A binder to this site on the Arenicella molybdopterin synthase sulfur carrier subunit had to cover exposed nonpolar side chains on the target's strands and C-terminal tail while accommodating the charged and polar groups around them. The starting binder was a 125-residue nanobody.

Target sequence: MIKVRLFAHLRELAGTDTLEIPIGVMRTTGDLLDGLTPYAPSALIEALDDQSAMISVDQRYAGWEAPLHDGAEVGILPPVSGG

Starting nanobody: DVQLVESGGGLVQPGGSLRLSCAASGRTSSIQLTGWFRQAPGKAREFVVAIDRDGSTIDAVSLEGRFTISRDNAKNTVYLQINSLRPEDTAVYYCASEVDDDDDDDDGGYAFTYWGQGTLVTVSS

A model of the two together, with the target as the first chain:
């Protein structure tokens, strides 16, 4: 299982501050959108679709090409390009 | 709207310490996440650390835990403590905030929409 923490207004898009999803075939953070799609509202998936959000693994910044392991805590933060 | 003002930058020797401040004004109760970023001349802007409204923090791995973020809610101010400074830490440091925008008046939506002007940190050997 992967624990996904959502920060800031991403919580509102998801309707929750955490999601737990099976690791399945995910191997890196680049696989997150596919892994989240069955478990998250479409509004959240659409907000993440361009991979502009910042991603952490186990409370460390990781980006979208970092390894995932079973039991990891993934954080999703807003992108930097707001203005 | 939210306004952010950084302060505390300056010239410091390697191995020294510095505390930066990010004072927020305006609709500060709408702030969901405040982060610090830095940019050296000719380099890409780099994420440093962030703190959300419940106190959870996220650090950049490349900074080896030398950067600590904290918040004083009574003063609407977020601090960045920088220890064991190195010449490669020389950069303009920016604070930025993501706010709860139920009105969706801004074009950013869920991004770090509000930015300070930056404060320069110079570490010279």
């Amino acid at each position: 299982m992967i624990k996904v923490r959502l920060f800031a207004h991403l919580r509102e898009l998801a309707g929750t501050d955490t999601l737990e999803i099976p690791i399945g075939v995910m191997r890196t953070t680049g696989d997150l959108l596919d892994g989240l799609t069955p478990y998250a509202p479409s509004a959240l998936i659409e907000a993440l679709d361009d991979q502009s959000a910042m991603i952490s693994v186990d409370q460390r910044y990781a980006g979208w090409e970092a390894p995932l392991h079973d039991g990891a805590e993934v954080g999703i933060l807003p992108p930097v390009s707001g203005g | 709207d939210v306004q952010l003002v950084e302060s505390g930058g300056g010239l410091v020797q390697p191995g020294g310490s510095l505390r930066l401040s990010c004072a927020a004004s305006g609709r500060t109760s709408s702030i969901q996440l405040t982060g610090w970023f830095r940019q050296a001349p000719g380099k890409a802007r780099e994420f440093v650390v962030a703190i959300d409204r419940d106190g959870s923090t996220i650090d950049a791995v490349s900074l080896e835990g030398r950067f600590t973020i904290s918040r004083d809610n009574a003063k609407n101010t977020v601090y960045l403590q920088i220890n064991s400074l190195r010449p490669e830490d020389t950069a303009v440091y920016y604070c930025a905030s993501e706010v709860d925008d139920d009105d969706d008046d801004d074009d950013g939506g869920y991004a770090f929409t509000y930015w300070g002007q930056g404060t320069l940190v110079t570490v010279s050997s």

Every structure and effect reported here came from computational prediction of the interface, and none was measured. Each mutant was compared with the parent sequence, meaning the best design at that point. Residues are numbered sequentially along each chain, without an antibody numbering scheme.

The first mutation, D59->N, removed the charge from a CDR2 residue whose backbone hydrogen-bonded to that of target Y61. The mutant was predicted to bind much like the parent sequence, which was retained. N59 only grazed target Q59, and binder V61 lost contact with target R60, but a new hydrogen bond from the binder's T57 backbone to target R5 may have compensated.

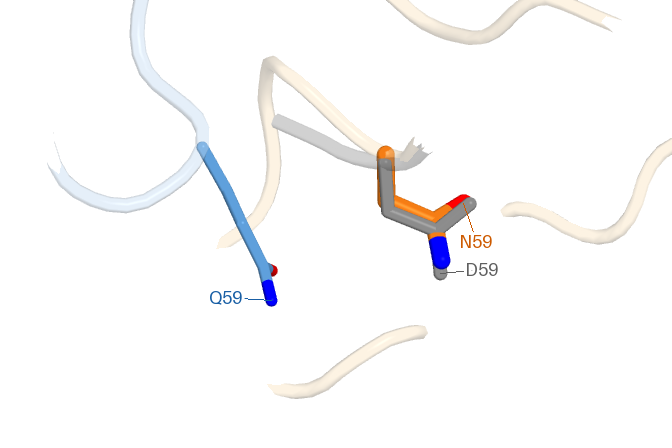
D59->N near target Q59, with the old binder overlaid on the new pose, the old side chain in gray, the new one in orange and the target in blue. Throughout, dashed lines are the polar contacts of just the one model drawn; the text counts only contacts that most of the models share.

A50->Y placed a large aromatic ring at a CDR2 position where alanine had just reached target L77. The modelled interaction suffered, and the mutation was dropped. No reliable pose emerged, so crowding by the ring was only a plausible explanation.

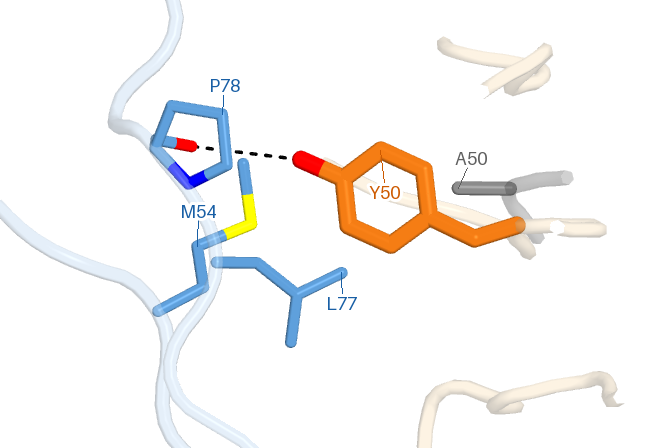
A50->Y with target M54, L77 and P78.

D102->E lengthened an acidic CDR3 residue that had no consistent target contact. The prediction placed the mutant level with the parent sequence, and it was not kept. E102 also found no lasting partner. Elsewhere, binder Q32 gained a hydrogen bond to target R11, while binder D52 lost its salt bridge to that arginine and binder F112 its contact with target V80.

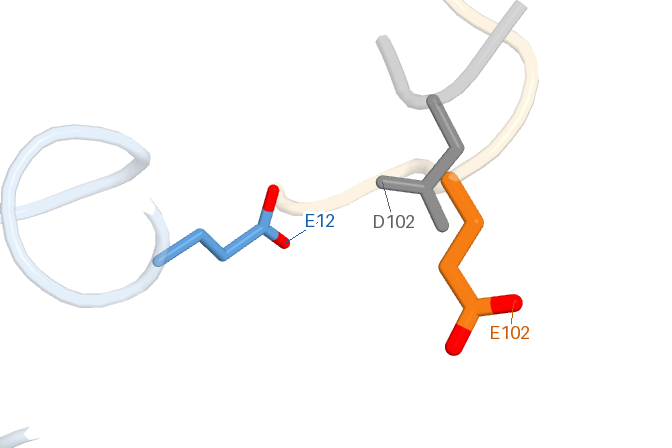
D102->E with target E12.

D100->Y removed a CDR3 carboxylate that lay near the like charge of target E12. Predicted binding was essentially unaffected, and D100 stayed. The tyrosine merely brushed target H9 and E12, suggesting that the repulsion had cost little and the ring added little.

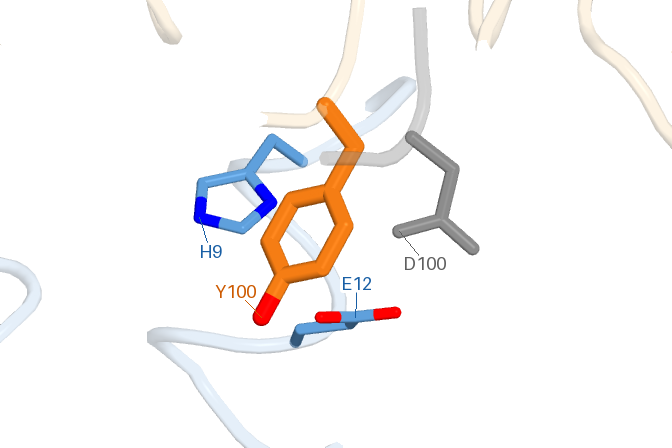
D100->Y with target H9 and E12.

G109->L added a nonpolar side chain to a CDR3 glycine in marginal contact with target H9. The computed result was no appreciable change in binding, so the parent sequence stood. L109 made no persistent contact, apparently finding no surface to cover. Binder D100 gained packing and a hydrogen bond with target H9, to no evident benefit.

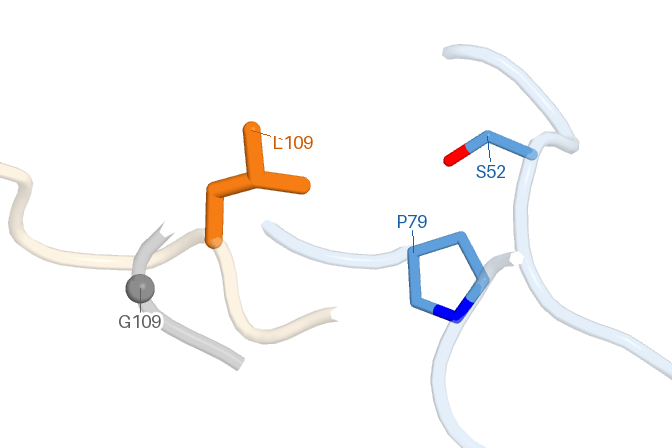
G109->L with target S52 and P79, the old binder overlaid on the new pose.

F112->M replaced a CDR3 ring that rested against target M54, P78 and V80, at a residue whose backbone hydrogen-bonded to that of target P79. The mutant was expected to keep the affinity of the parent sequence and was not adopted. M112 preserved all but the M54 contact, so a long, flexible nonpolar side chain seemed an adequate substitute for the ring.

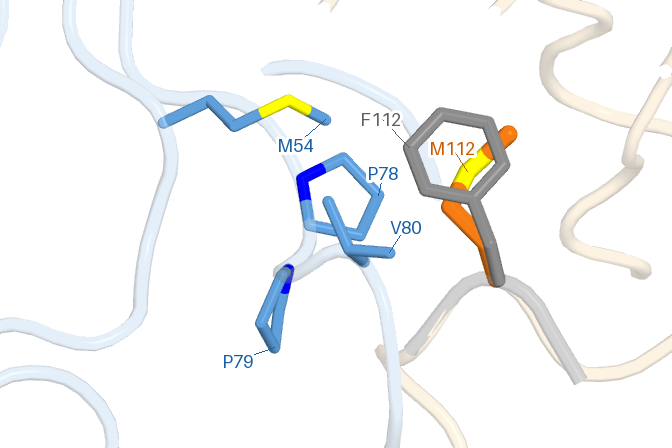
F112->M with target M54, P78, P79 and V80.

T113->D introduced a charge at a CDR3 position that lightly touched G82 in the target's tail. The mutant was modelled as binding about as tightly as the parent sequence, which remained in place. D113 made the same glancing contact, consistent with a peripheral position where a carboxylate could stay solvated.

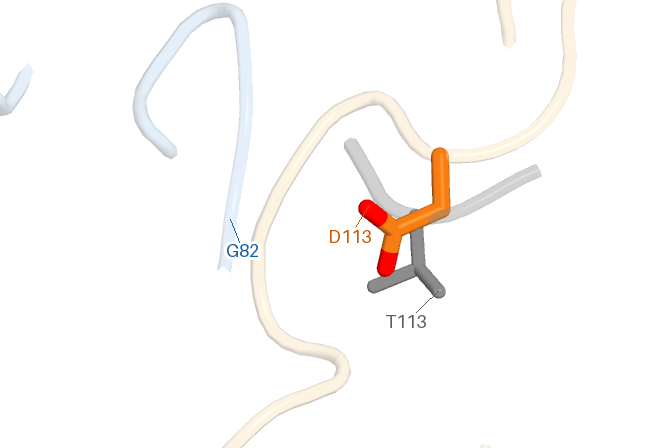
T113->D with target G82.

E98->R reversed the charge of a CDR3 residue that lay against target A8, H9 and P78 and hydrogen-bonded to H9. The predicted interaction weakened, and E98 was retained. The complex could not be modelled with confidence, but the longer, cationic arginine may have been a poor partner for the histidine or too large for the space.

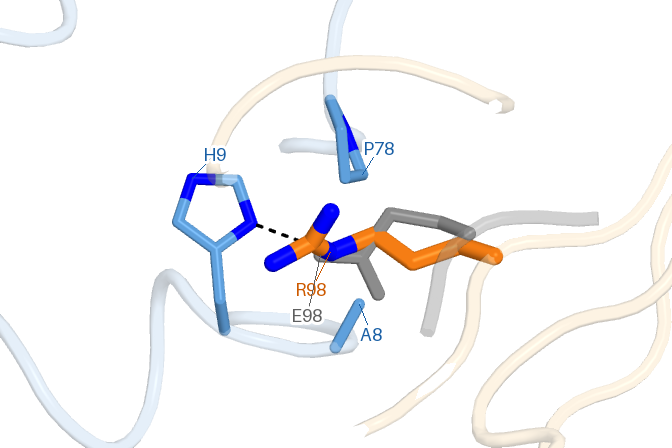
E98->R with target A8, H9 and P78.

S56->Y enlarged a CDR2 serine that hydrogen-bonded to target R5. The prediction ranked this mutant above the parent sequence, which it replaced. Y56 packed against target R5, F7, Q59 and E73 and hydrogen-bonded to E73. New hydrogen bonds also joined binder Q32 to target R11 and the binder's T57 backbone to target Q59. These gains apparently outweighed the loss of the salt bridges from binder D52 and D54 to target R11.

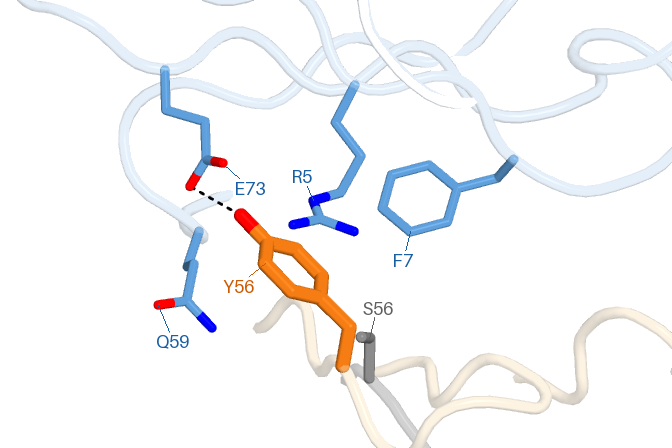
S56->Y with target R5, F7, Q59 and E73.

Y56->V exchanged that ring, with its contacts to target R5, F7, Q59 and E73, for a small branched side chain. Computed binding was about the same, and Y56 was kept. V56 touched only target F7, which suggested that nonpolar contact with this phenylalanine mattered more than the hydrogen bond to E73.

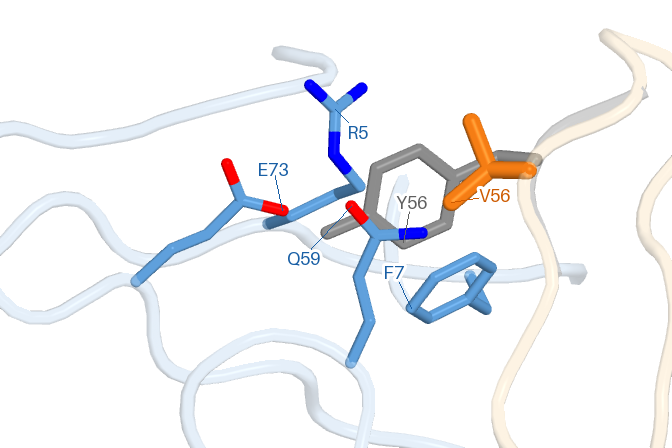
Y56->V with target R5, F7, Q59 and E73.

L33->R put a charge on a CDR1 position that sat against target L77 and P78. The result was a large predicted loss of binding, and the mutation was discarded. No dependable pose was obtained. The likely cause was the cost of burying a guanidinium group against a nonpolar patch.

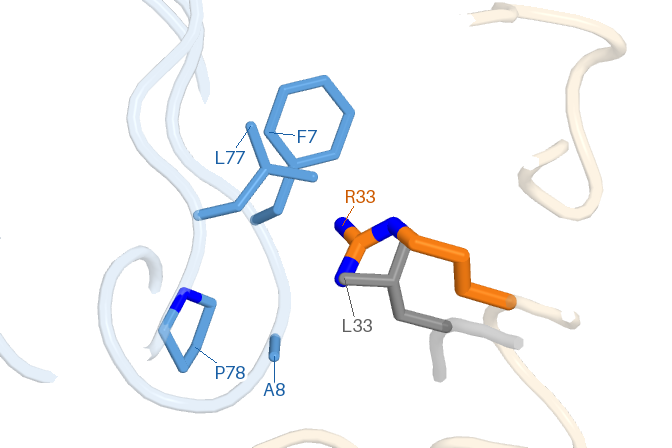
L33->R with target F7, A8, L77 and P78.

L33->Y and F112->V were made together, enlarging the CDR1 residue on target L77 and P78 and shrinking the CDR3 residue on target M54, P78 and V80. The mutant was predicted to lose affinity and was set aside. Y33 contacted target M54 and L77 and hydrogen-bonded to the P78 backbone, whereas V112 held no stable contact, forfeiting even the backbone bond to target P79. Binder F37, I58 and Y110 also lost packing against target M54, F7 and H9, respectively. Disengagement at position 112 was a plausible cause, although neither mutation was tested alone.

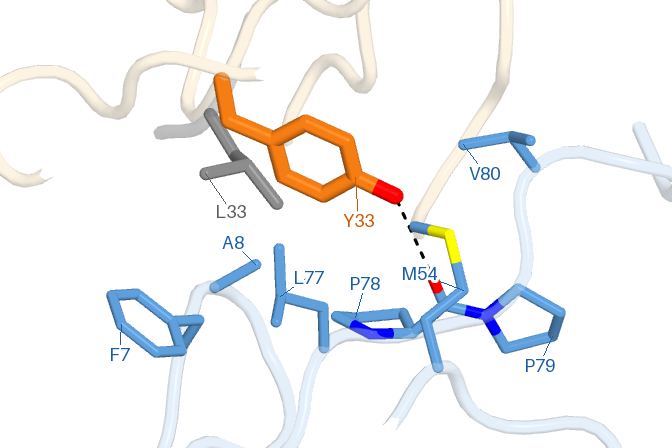
L33->Y with target F7, A8, M54, L77, P78, P79 and V80.

T57->S removed a methyl group from a CDR2 residue whose backbone hydrogen-bonded to target Q59. The mutant was computed to bind like the parent sequence, and T57 stayed. S57 kept the bond, as was reasonable for a contact made through the main chain.

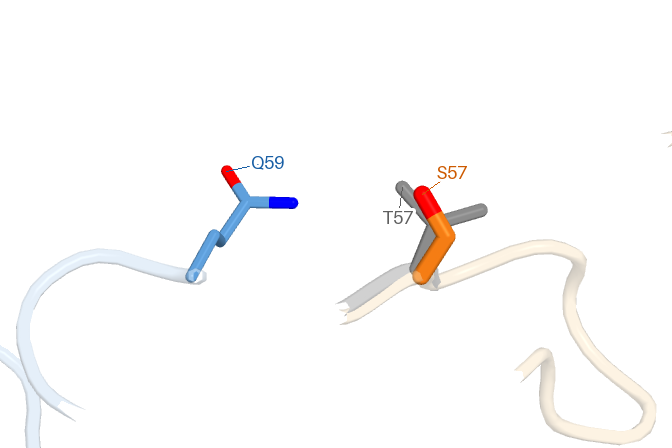
T57->S with target Q59.

Y56->K and F112->L together replaced the CDR2 ring on target R5, F7, Q59 and E73 and the CDR3 ring on target M54, P78 and V80. The modelled interaction suffered, and neither mutation was carried forward. The pose was too uncertain to assign contacts. Lysine may have been repelled by target R5, or leucine may have fitted the tail less well than phenylalanine or methionine, but the effects could not be separated.

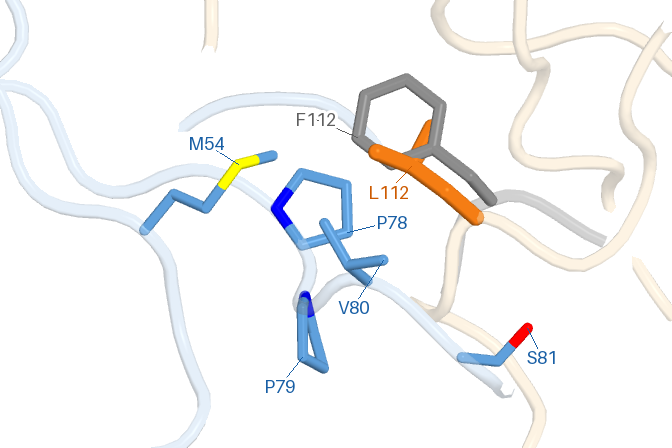
F112->L with target M54, P78, P79, V80 and S81.

A50->V modestly enlarged the CDR2 alanine at the edge of target L77. The prediction placed the mutant above the parent sequence, and V50 was carried forward with Y56. Valine still only skimmed L77, binder L33 lost its packing on that residue, and binder R53 no longer lay near the like charge of target R11. These contacts did not clearly explain the gain, though valine may have filled a space too small for tyrosine.

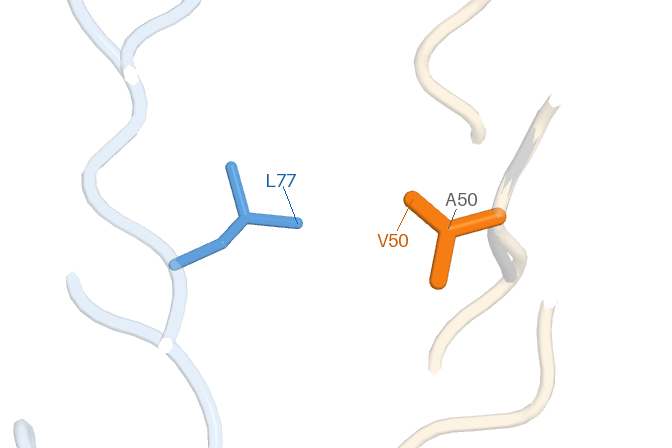
A50->V with target L77.

Q32->P and V50->L were combined, altering a CDR1 glutamine that touched target A8 and hydrogen-bonded to R11, along with the CDR2 valine beside target L77. Predicted binding improved, and both mutations were kept. P32 had no sustained target contact, while L50 packed against L77. Binder L33 regained target L77 but lost F7 and P78, binder Y110 gained target V80, binder F37 lost target M54, and binder R53 again approached target R11. Leucine's longer reach or proline's stiffening of CDR1 could have helped, but neither was isolated.

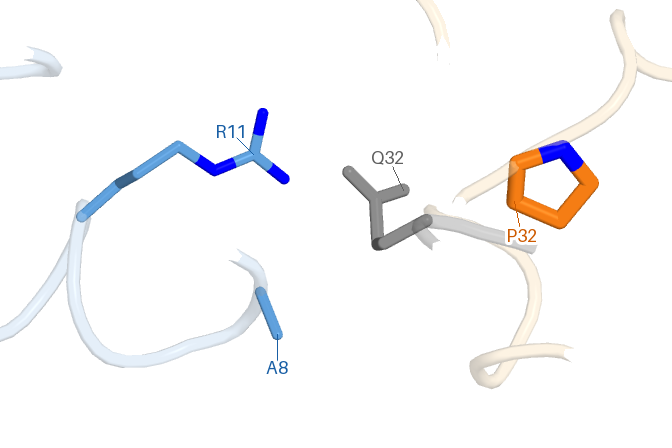
Q32->P with target A8 and R11.

This last mutant was the best design overall, carrying Q32->P, A50->L and S56->Y relative to the start. It was predicted to bind far better than the starting nanobody, with moderate confidence in the modelled interface.

Final nanobody: DVQLVESGGGLVQPGGSLRLSCAASGRTSSIPLTGWFRQAPGKAREFVVLIDRDGYTIDAVSLEGRFTISRDNAKNTVYLQINSLRPEDTAVYYCASEVDDDDDDDDGGYAFTYWGQGTLVTVSS

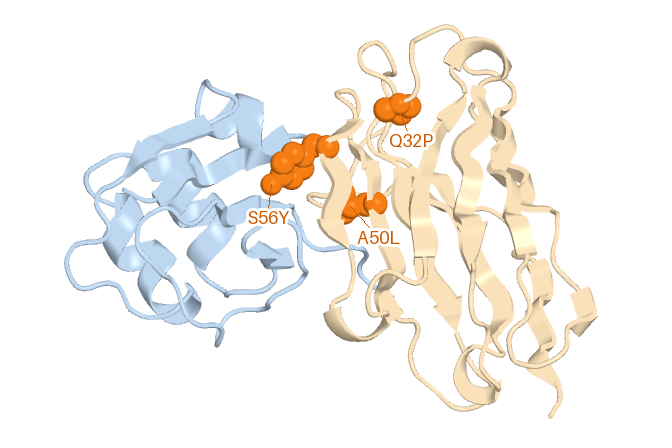
The final complex, with the target in pale blue, the binder in pale orange and the side chains that differ from the start as orange spheres.

Taken together, the predictions favored nonpolar coverage of target F7, L77 and the tail around V80. On the binder, this meant leucine at position 33, a medium-sized aliphatic residue at 50, tyrosine or valine at 56, and phenylalanine or methionine at 112. In the final model, binder F37, Y110 and W115 also covered target V80, binder F47 lay on target M54 and Y61, and binder D52 and I58 met target F7. Backbone hydrogen bonds tied binder T57 to target Q59, binder D59 to target Q59 and Y61, and binder A111 to target P79.

The mutations tried at binder positions 57, 59, 100, 102, 109 and 113 offered no predicted advantage. The predictions disfavored arginine at 33 most strongly, and also tyrosine at 50, arginine at 98, and the pairings of Y33 with V112 and K56 with L112. They favored uncharged side chains sized to the target's nonpolar surface, even at the expense of salt bridges to target R11.